Our target is a DUF2188 domain-containing protein from Phenylobacterium, and the sequence we use may be just one domain of it. The site spans several strands, the start of a helix and the neighbouring loops. The binder is a nanobody.

Target: MAQPVQLEIRVRNGAWILQRDGDDVRPYGHADEAVHDAVRLAHDLIHTGQPAEVRLEAAAGKLIEVDLAEPGRVAGADGGEERSAVVPDRSPSA

Starting nanobody: QVQLQESGGGLVQAGGSLRLSCAASGFTVEDYMDGWYRQAPGKEREFVAAILRLAIAVYADSVKGRFTISRDNAKNTVYLQMNSLKPEDTAVYYCAAKIFRDSEPDEYWGQGTQVTVSS

Predicted complex (target, then binder):
């Protein structure tokens, strides 16, 4: 009966905009940053008992579900070189 | 001028593998979101996989664990490795890029490549 909080990352005017239930939350210069923050927010909501989903805008207006179990996973960039081995410690302890 | 050209499609038996390539010109694939989409006859085009600027990959549920998207920045090319193919994967596969340029459309599409998976 309760609907999940919808965390959507959409493209607008050259920026990736995180929206929560249709309301703009903040812009990002890279979609990866928005995905990381959205997934963290979704996990926080779920831990408080609030269901949440993360979706990302792809081409043709498709909204695609982001897998909360593997946030920030990097697939074979630059011929297999990994770039997400170190996650900056900028927000978790606030 | 932005162009995307898919290759690597073909006929394969169920359980087999194919690797699709999307060669790009007129933009740098690393700088934008690039992805693969597919369309079976009589159906809407659907999302398959995308790779983001910092190399996070996103997949449709129907292909997770079987398909892998990757990018070779030196060749300006995006790949889709398709393993454990099923007949329901039969479709025309398109690559697309979301590009943020002043006077250009925000999306570009390739011509498509046919993938046929026989049972």
């Amino acid at each position: 009966m309760a609907q999940p909080v919808q965390l959507e990352i959409r493209v607008r005017n050259g920026a990736w905009i995180l929206q929560r239930d249709g309301d703009d939350v903040r812009p990002y210069g890279h979609a990866d940053e928005a995905v990381h923050d959205a997934v963290r927010l979704a996990h926080d909501l779920i831990h408080t008992g609030q269901p949440a989903e993360v979706r990302l805008e792809a081409a043709a207006g498709k909204l695609i579900e982001v897998d909360l179990a593997e946030p920030g996973r990097v697939a074979g960039a630059d011929g297999g070189e990994e770039r997400s081995a170190v996650v900056p410690d900028r927000s978790p302890s606030a | 001028q932005v162009q995307l050209q898919e290759s690597g499609g073909g006929l394969v038996q169920a359980g087999g593998s194919l690797r699709l390539s999307c060669a790009a010109s007129g933009f740098t694939v690393e700088d934008y979101m690039d992805g693969w989409y597919r369309q079976a006859p009589g159906k809407e085009r659907e999302f398959v996989a995308a790779i983001l600027r910092l190399a996070i990959a996103v997949y449709a549920d129907s292909v997770k664990g079987r398909f892998t998207i990757s990018r070779d920045n030196a060749k300006n090319t995006v790949y889709l490795q398709m393993n454990s193919l099923k007949p329901e994967d039969t479709a025309v596969y398109y690559c697309a890029a979301k590009i943020f340029r002043d006077s250009e459309p925000d999306e570009y599409w390739g011509q498509g490549t046919q993938v046929t998976v026989s049972s």

Residues are numbered sequentially along each chain, not by an antibody scheme. On the target, the strands present Val11, Trp16, Leu56, Glu57, Ala58, Ala59 and Ile64, while the helix, just after His30, offers Ala31, Asp32, Glu33 and Val35. The nanobody meets the helix with CDR2, and the strands with all three CDRs and its framework. Every structure and every effect on binding here is computed rather than measured.

## Variant 1: A55R

We begin in CDR2 with A55R. The alanine only grazes the target's Asp32, Arg73, Val74 and Ala75. Predicted affinity stays about the same, so we keep the starting design. The arginine rests against target Val74, a contact that apparently adds little.

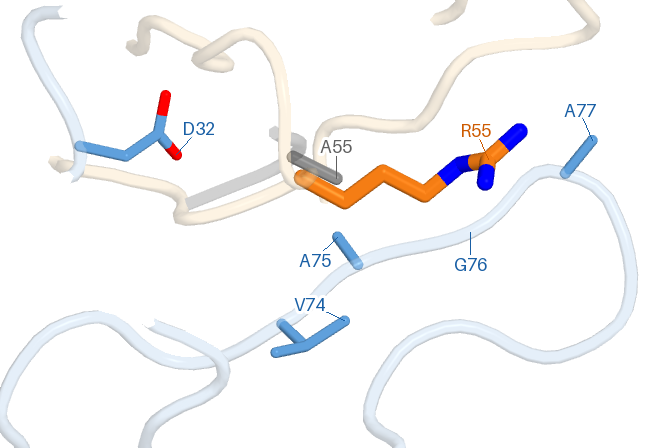
A55R near target Asp32 and Val74, with the old side chain gray, the new one orange and target residues blue. Dashes in these pictures mark polar contacts in a single prediction; the text counts only contacts that most of the models share.

## Variant 2: K98E

K98E reverses a charge in CDR3, where the lysine forms a salt bridge with target Glu57 and lies against Ala58 and Ala59. The modelled interface is about as good as before, and lysine stays.

In a shifted pose, the glutamate touches target Trp16, Ala58 and Ala59 and hydrogen-bonds to the Ala59 backbone, while binder Ile56 loses its backbone hydrogen bond to target Asp32. The salt bridge seems replaceable.

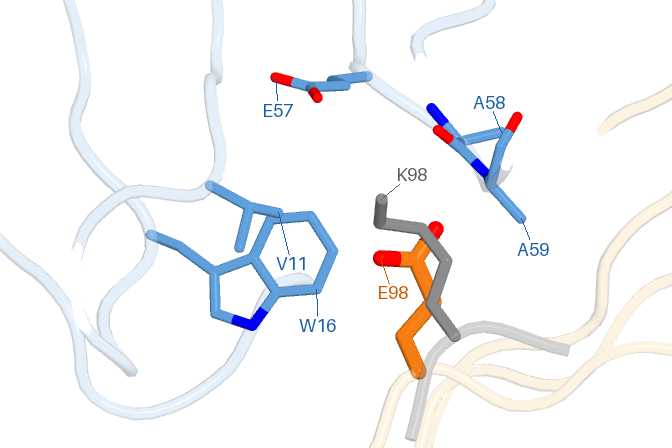
K98E beside target Trp16, Glu57, Ala58 and Ala59.

## Variant 3: V58D

Next is V58D, at a CDR2 valine that sits against target Ile64. Predicted affinity decreases sharply, and no reliable pose emerges. The likely cost is pulling a charged group out of water to face a hydrocarbon side chain.

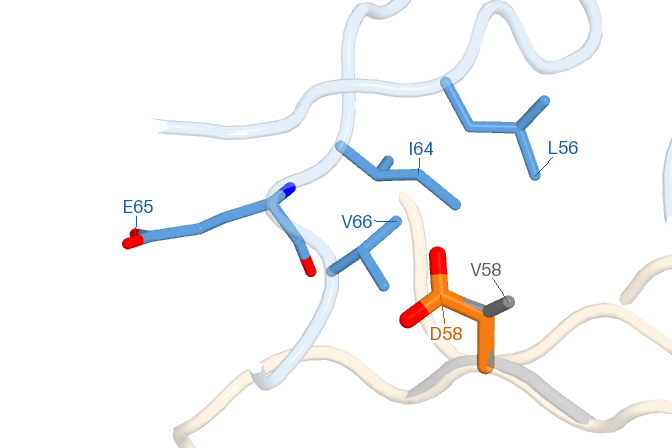
V58D laid onto the earlier design's pose, near target Leu56 and Ile64.

## Variant 4: M33N and F100V

Here M33N comes with F100V. In CDR1, Met33 contacts target Trp16, Leu56 and Ala58; in CDR3, Phe100 covers target Val11, Gly14 and Trp16.

The pair is expected to reduce affinity, and the binder's placement becomes uncertain. Both edits probably thin the nonpolar cover around that tryptophan, though we cannot separate their effects.

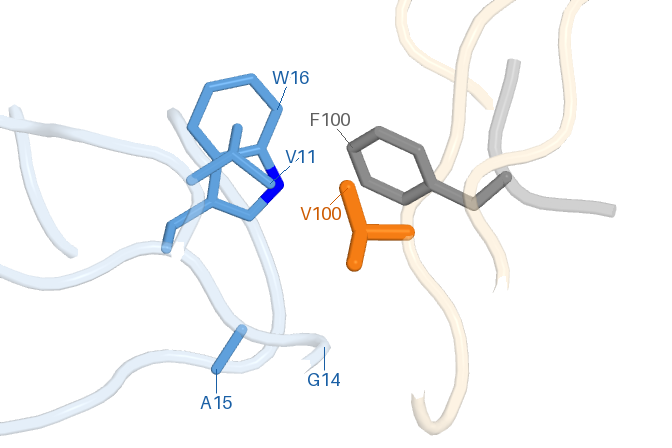
F100V with target Val11, Gly14, Ala15 and Trp16.

## Variant 5: I56K

I56K replaces a CDR2 isoleucine that touches target Asp32 and Gly72 and makes a backbone hydrogen bond to that aspartate. Predicted affinity hardly moves, so the edit is not kept.

The lysine merely brushes target Val66 and Glu70. As the pose shifts, binder Leu52 leaves target Ala31, but CDR3 gains contacts with target Val11, Ala15 and Trp16, which may compensate.

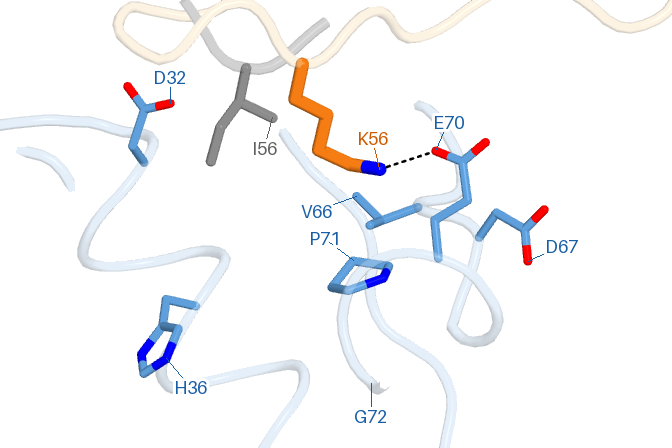
I56K among target Asp32, Val66, Glu70 and Gly72.

## Variant 6: L52R

Now take L52R. This CDR2 leucine nestles against the target's Ala31, Asp32 and Leu56, between helix and strand. The modelled interface deteriorates badly, leaving no dependable pose. Arginine could in principle pair with the aspartate, but it is probably too long and polar for this partly hydrophobic spot.

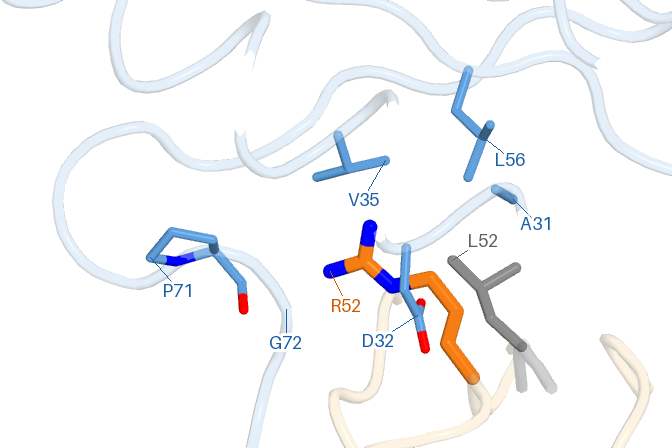
L52R near target Ala31, Asp32, Val35 and Leu56.

## Variant 7: V58W

With V58W, a large aromatic ring replaces the valine facing target Ile64. Predicted affinity decreases, though less than with aspartate. We have no trustworthy pose to inspect, but a reasonable reading is that nonpolar character suits this position while so much bulk does not.

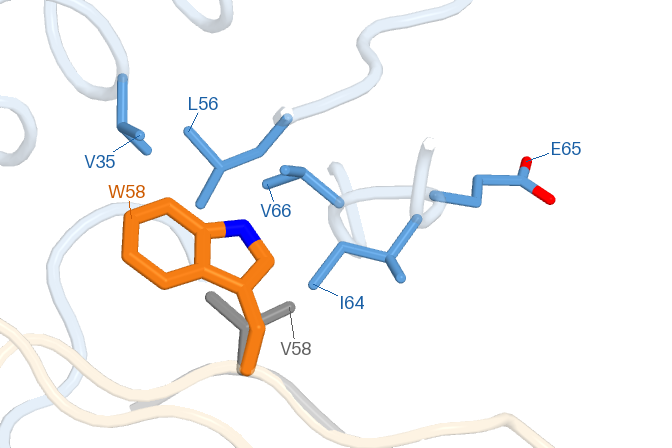
V58W laid onto the earlier design's pose, beside target Val35, Leu56 and Ile64.

## Variant 8: V58N and E107Y

V58N changes that same valine, and E107Y changes a CDR3 glutamate that touches target Ala59 and hydrogen-bonds to the Ala60 backbone. Together they are expected to reduce affinity greatly, and the pose is unresolved. A polar amide against target Ile64 could be responsible, as could losing the glutamate's hydrogen bond.

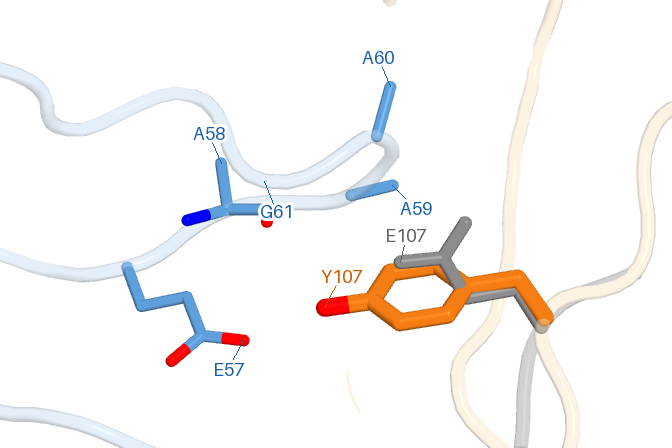
E107Y laid onto the earlier design's pose, near target Ala59 and Ala60.

## Variant 9: L52D and A55P

L52D and A55P both fall in CDR2, at the leucine between the target's helix and strand and at the lightly engaged alanine. We see a large decrease in predicted affinity, with no clear placement. Charge at binder position 52 may again be the trouble, but proline could also distort the loop.

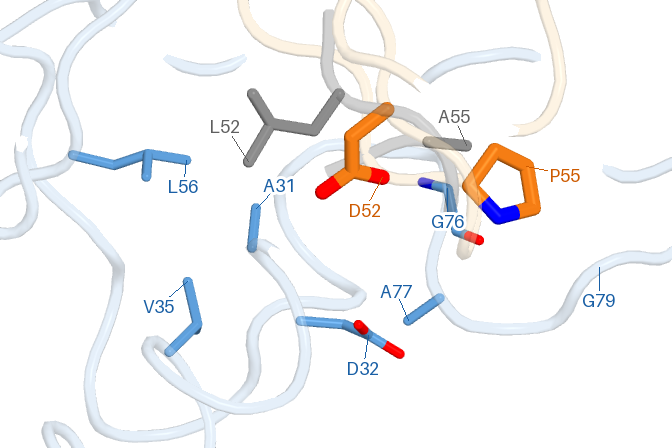
L52D and A55P with target Ala31, Asp32, Leu56 and Gly76.

## Variant 10: A57W

A57W enlarges a CDR2 alanine that has no consistent target contact. The modelled interface neither improves nor deteriorates appreciably, so the starting sequence remains the best design so far.

The tryptophan reaches target Gly72, Arg73 and Val87. The pose shifts, giving binder Arg53 a salt bridge to target Asp32 and binder Asp31 a backbone hydrogen bond to target His30. However, binder Leu54 and Ile56 lose their backbone hydrogen bonds to target Asp32, so gains and losses may cancel.

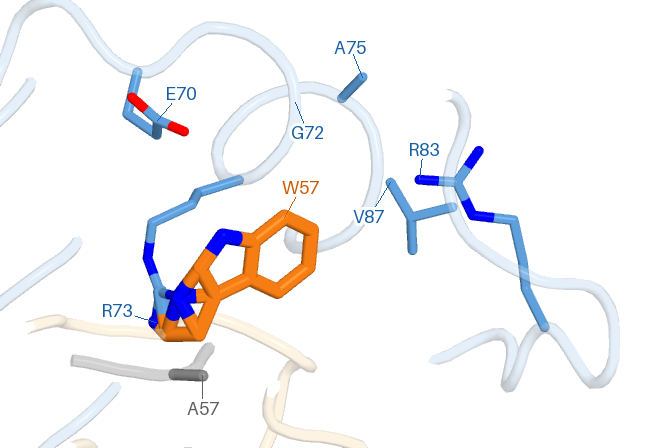
A57W beside target Gly72, Arg73 and Val87.

## Variant 11: L54G

L54G removes a CDR2 side chain altogether. The leucine lies against target His30 and Asp32, with a backbone hydrogen bond to the latter. Predicted affinity increases substantially, and this becomes the best design so far.

The glycine makes no lasting contact, and binder Ile56 loses its backbone hydrogen bond. But next door, binder Arg53 now forms salt bridges with both Asp32 and Glu33 of the target. Less bulk, or greater backbone freedom, probably lets the arginine settle against the acidic helix.

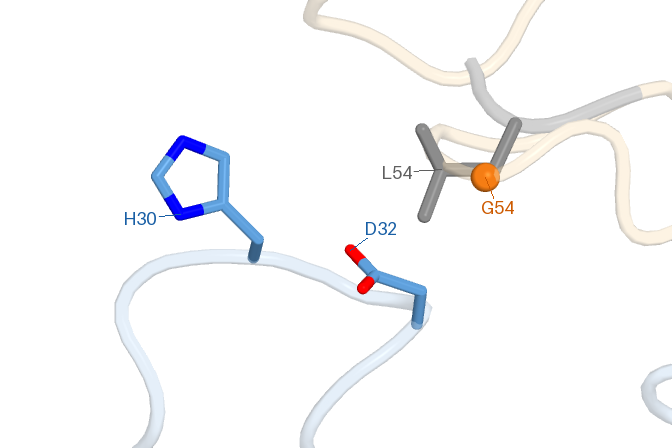
L54G next to target His30 and Asp32.

## Variant 12: I56L and V58I

On top of L54G come I56L and V58I. At this point binder Ile56 touches target Asp32, and binder Val58 touches target Ile64. The modelled interface improves, and we carry both edits forward.

The new leucine meets target Val35 and Gly72, while the new isoleucine stays on target Ile64 with an extra carbon. Snugger hydrophobic packing is plausible, although neither edit can be credited alone.

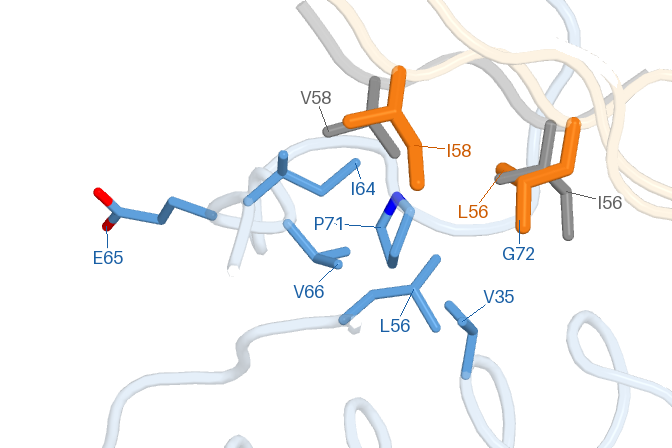
I56L and V58I with target Val35, Ile64 and Gly72.

## Variant 13: L52E

L52E puts glutamate in place of the leucine that still contacts target Ala31, Asp32 and Leu56. Predicted affinity decreases steeply, no convincing pose is found, and leucine stays. Since both charges fare poorly here, lost nonpolar packing is the likeliest cause, perhaps compounded by repulsion from the target's aspartate.

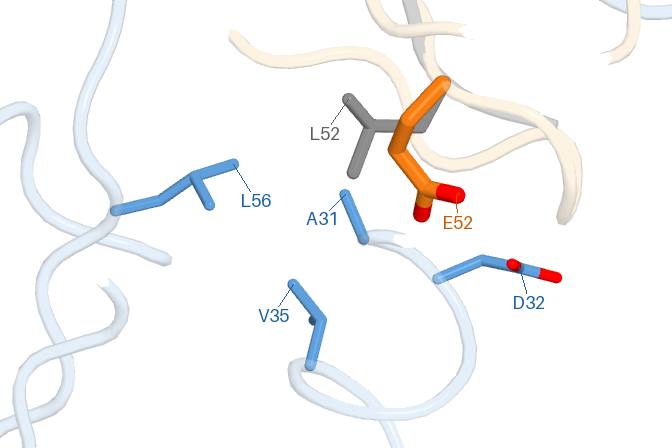
L52E among target Ala31, Asp32, Val35 and Leu56.

## Variant 14: K98M

Back in CDR3, K98M replaces the lysine, which now touches target Val11, Trp16 and Ala58 and pairs with Glu57. This edit is expected to enhance affinity, and it joins the best design so far.

Methionine gives up the salt bridge, keeps the other contacts and adds target Ala59. The pose adjusts, taking binder Leu56 off target Gly72. With lysine and glutamate roughly equivalent earlier, this patch seems to prefer an uncharged, flexible chain to either charge.

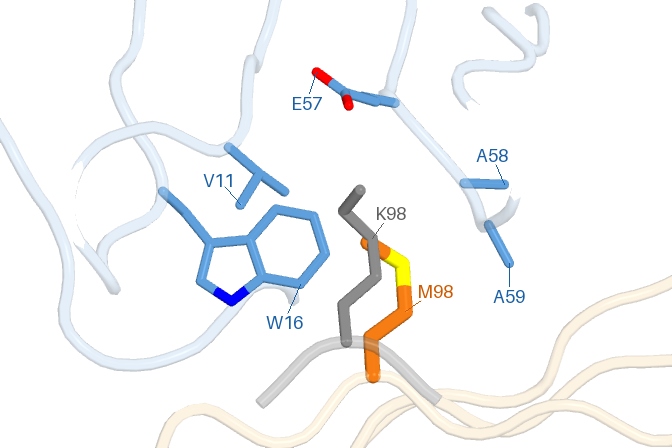
K98M with target Val11, Trp16, Glu57, Ala58 and Ala59.

## Variant 15: A96Y

A96Y places a ring where a CDR3 alanine just skims target Ala59. The modelled interface deteriorates markedly, so we keep alanine.

The tyrosine does contact target Ala59, but the pose moves: the binder's framework residues Tyr37 and Trp109 lose their packing against target Ala58 and Ala60, respectively. The ring probably acts as a wedge.

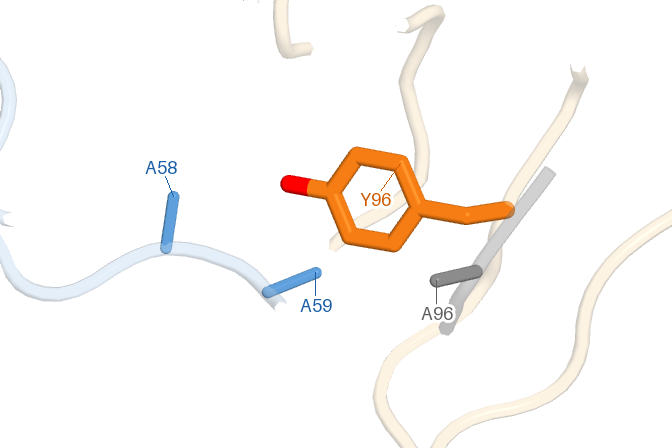
A96Y beside target Ala58 and Ala59.

## Variant 16: E107D

E107D shortens the CDR3 acid that contacts target Ala59 and hydrogen-bonds to the Ala60 backbone. Predicted affinity is essentially unchanged, and glutamate stays. Aspartate preserves both interactions, which likely explains the tolerance, although a shift in pose separates binder Met98 from target Val11.

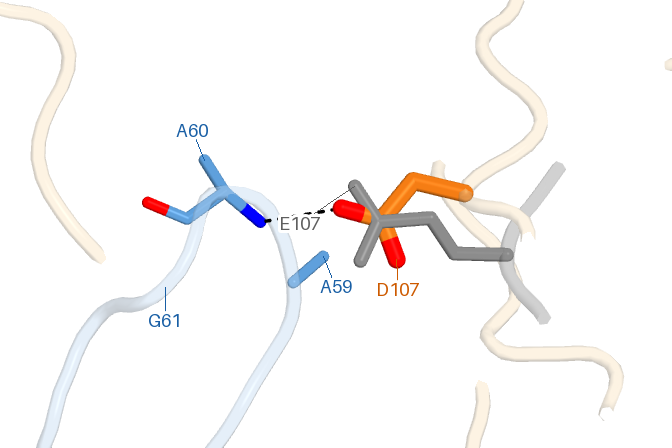
E107D near target Ala59, Ala60 and Gly61.

## Variant 17: L56H

L56H swaps the CDR2 leucine, currently against target Val35 and Pro88, for a more polar ring. Little effect on affinity is expected, and the edit is not adopted.

Histidine makes only glancing contact with target Val35 and Glu70. In the shifted pose, binder Met98 loses target Val11, while binder Leu52 picks up target Val35, possibly making up the difference.

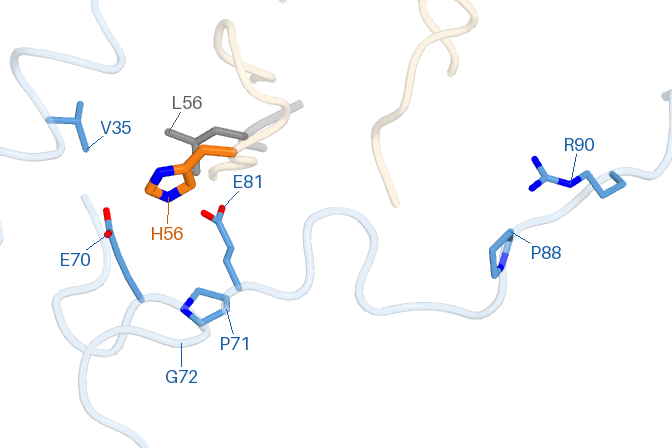
L56H among target Val35, Glu70 and Pro88.

## What this target wants

The best design overall carries L54G, I56L, V58I and K98M. Its predicted affinity is far above that of the start, and its interface is modelled with confidence.

Final nanobody: QVQLQESGGGLVQAGGSLRLSCAASGFTVEDYMDGWYRQAPGKEREFVAAILRGALAIYADSVKGRFTISRDNAKNTVYLQMNSLKPEDTAVYYCAAMIFRDSEPDEYWGQGTQVTVSS

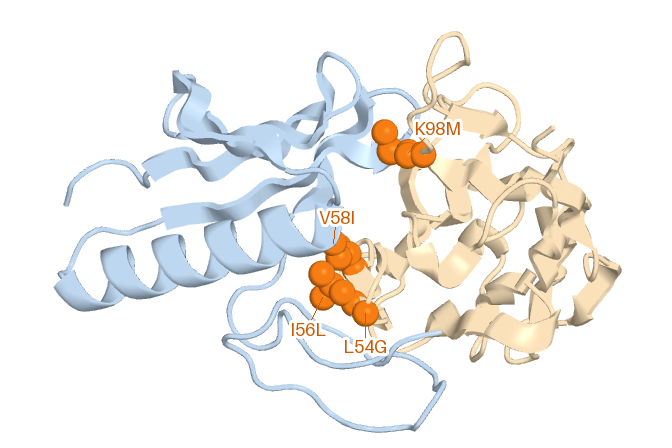
The final complex, with the target pale blue, the binder pale orange and side chains that differ from the start as orange spheres.

Over the strands, the predictions favor fitted nonpolar side chains. Binder Met33, Met98 and Phe100 surround target Trp16, while binder Phe47 and a medium-sized aliphatic residue at 58 cover target Ile64. Binder Tyr37, Trp109 and an acid at 107 hold the target's stretch from Ala58 to Ala60, partly through its backbone.

At the helix, they favor leucine at binder position 52, with Arg53 facing the target's acids and glycine beside it at 54. Binder positions 55 to 57 tolerate the single edits tried, without clear gain.

For predicted affinity, then, avoid charge at binder position 52, a charged or very large side chain at 58, bulk at 96, and trimming 33 and 100 together.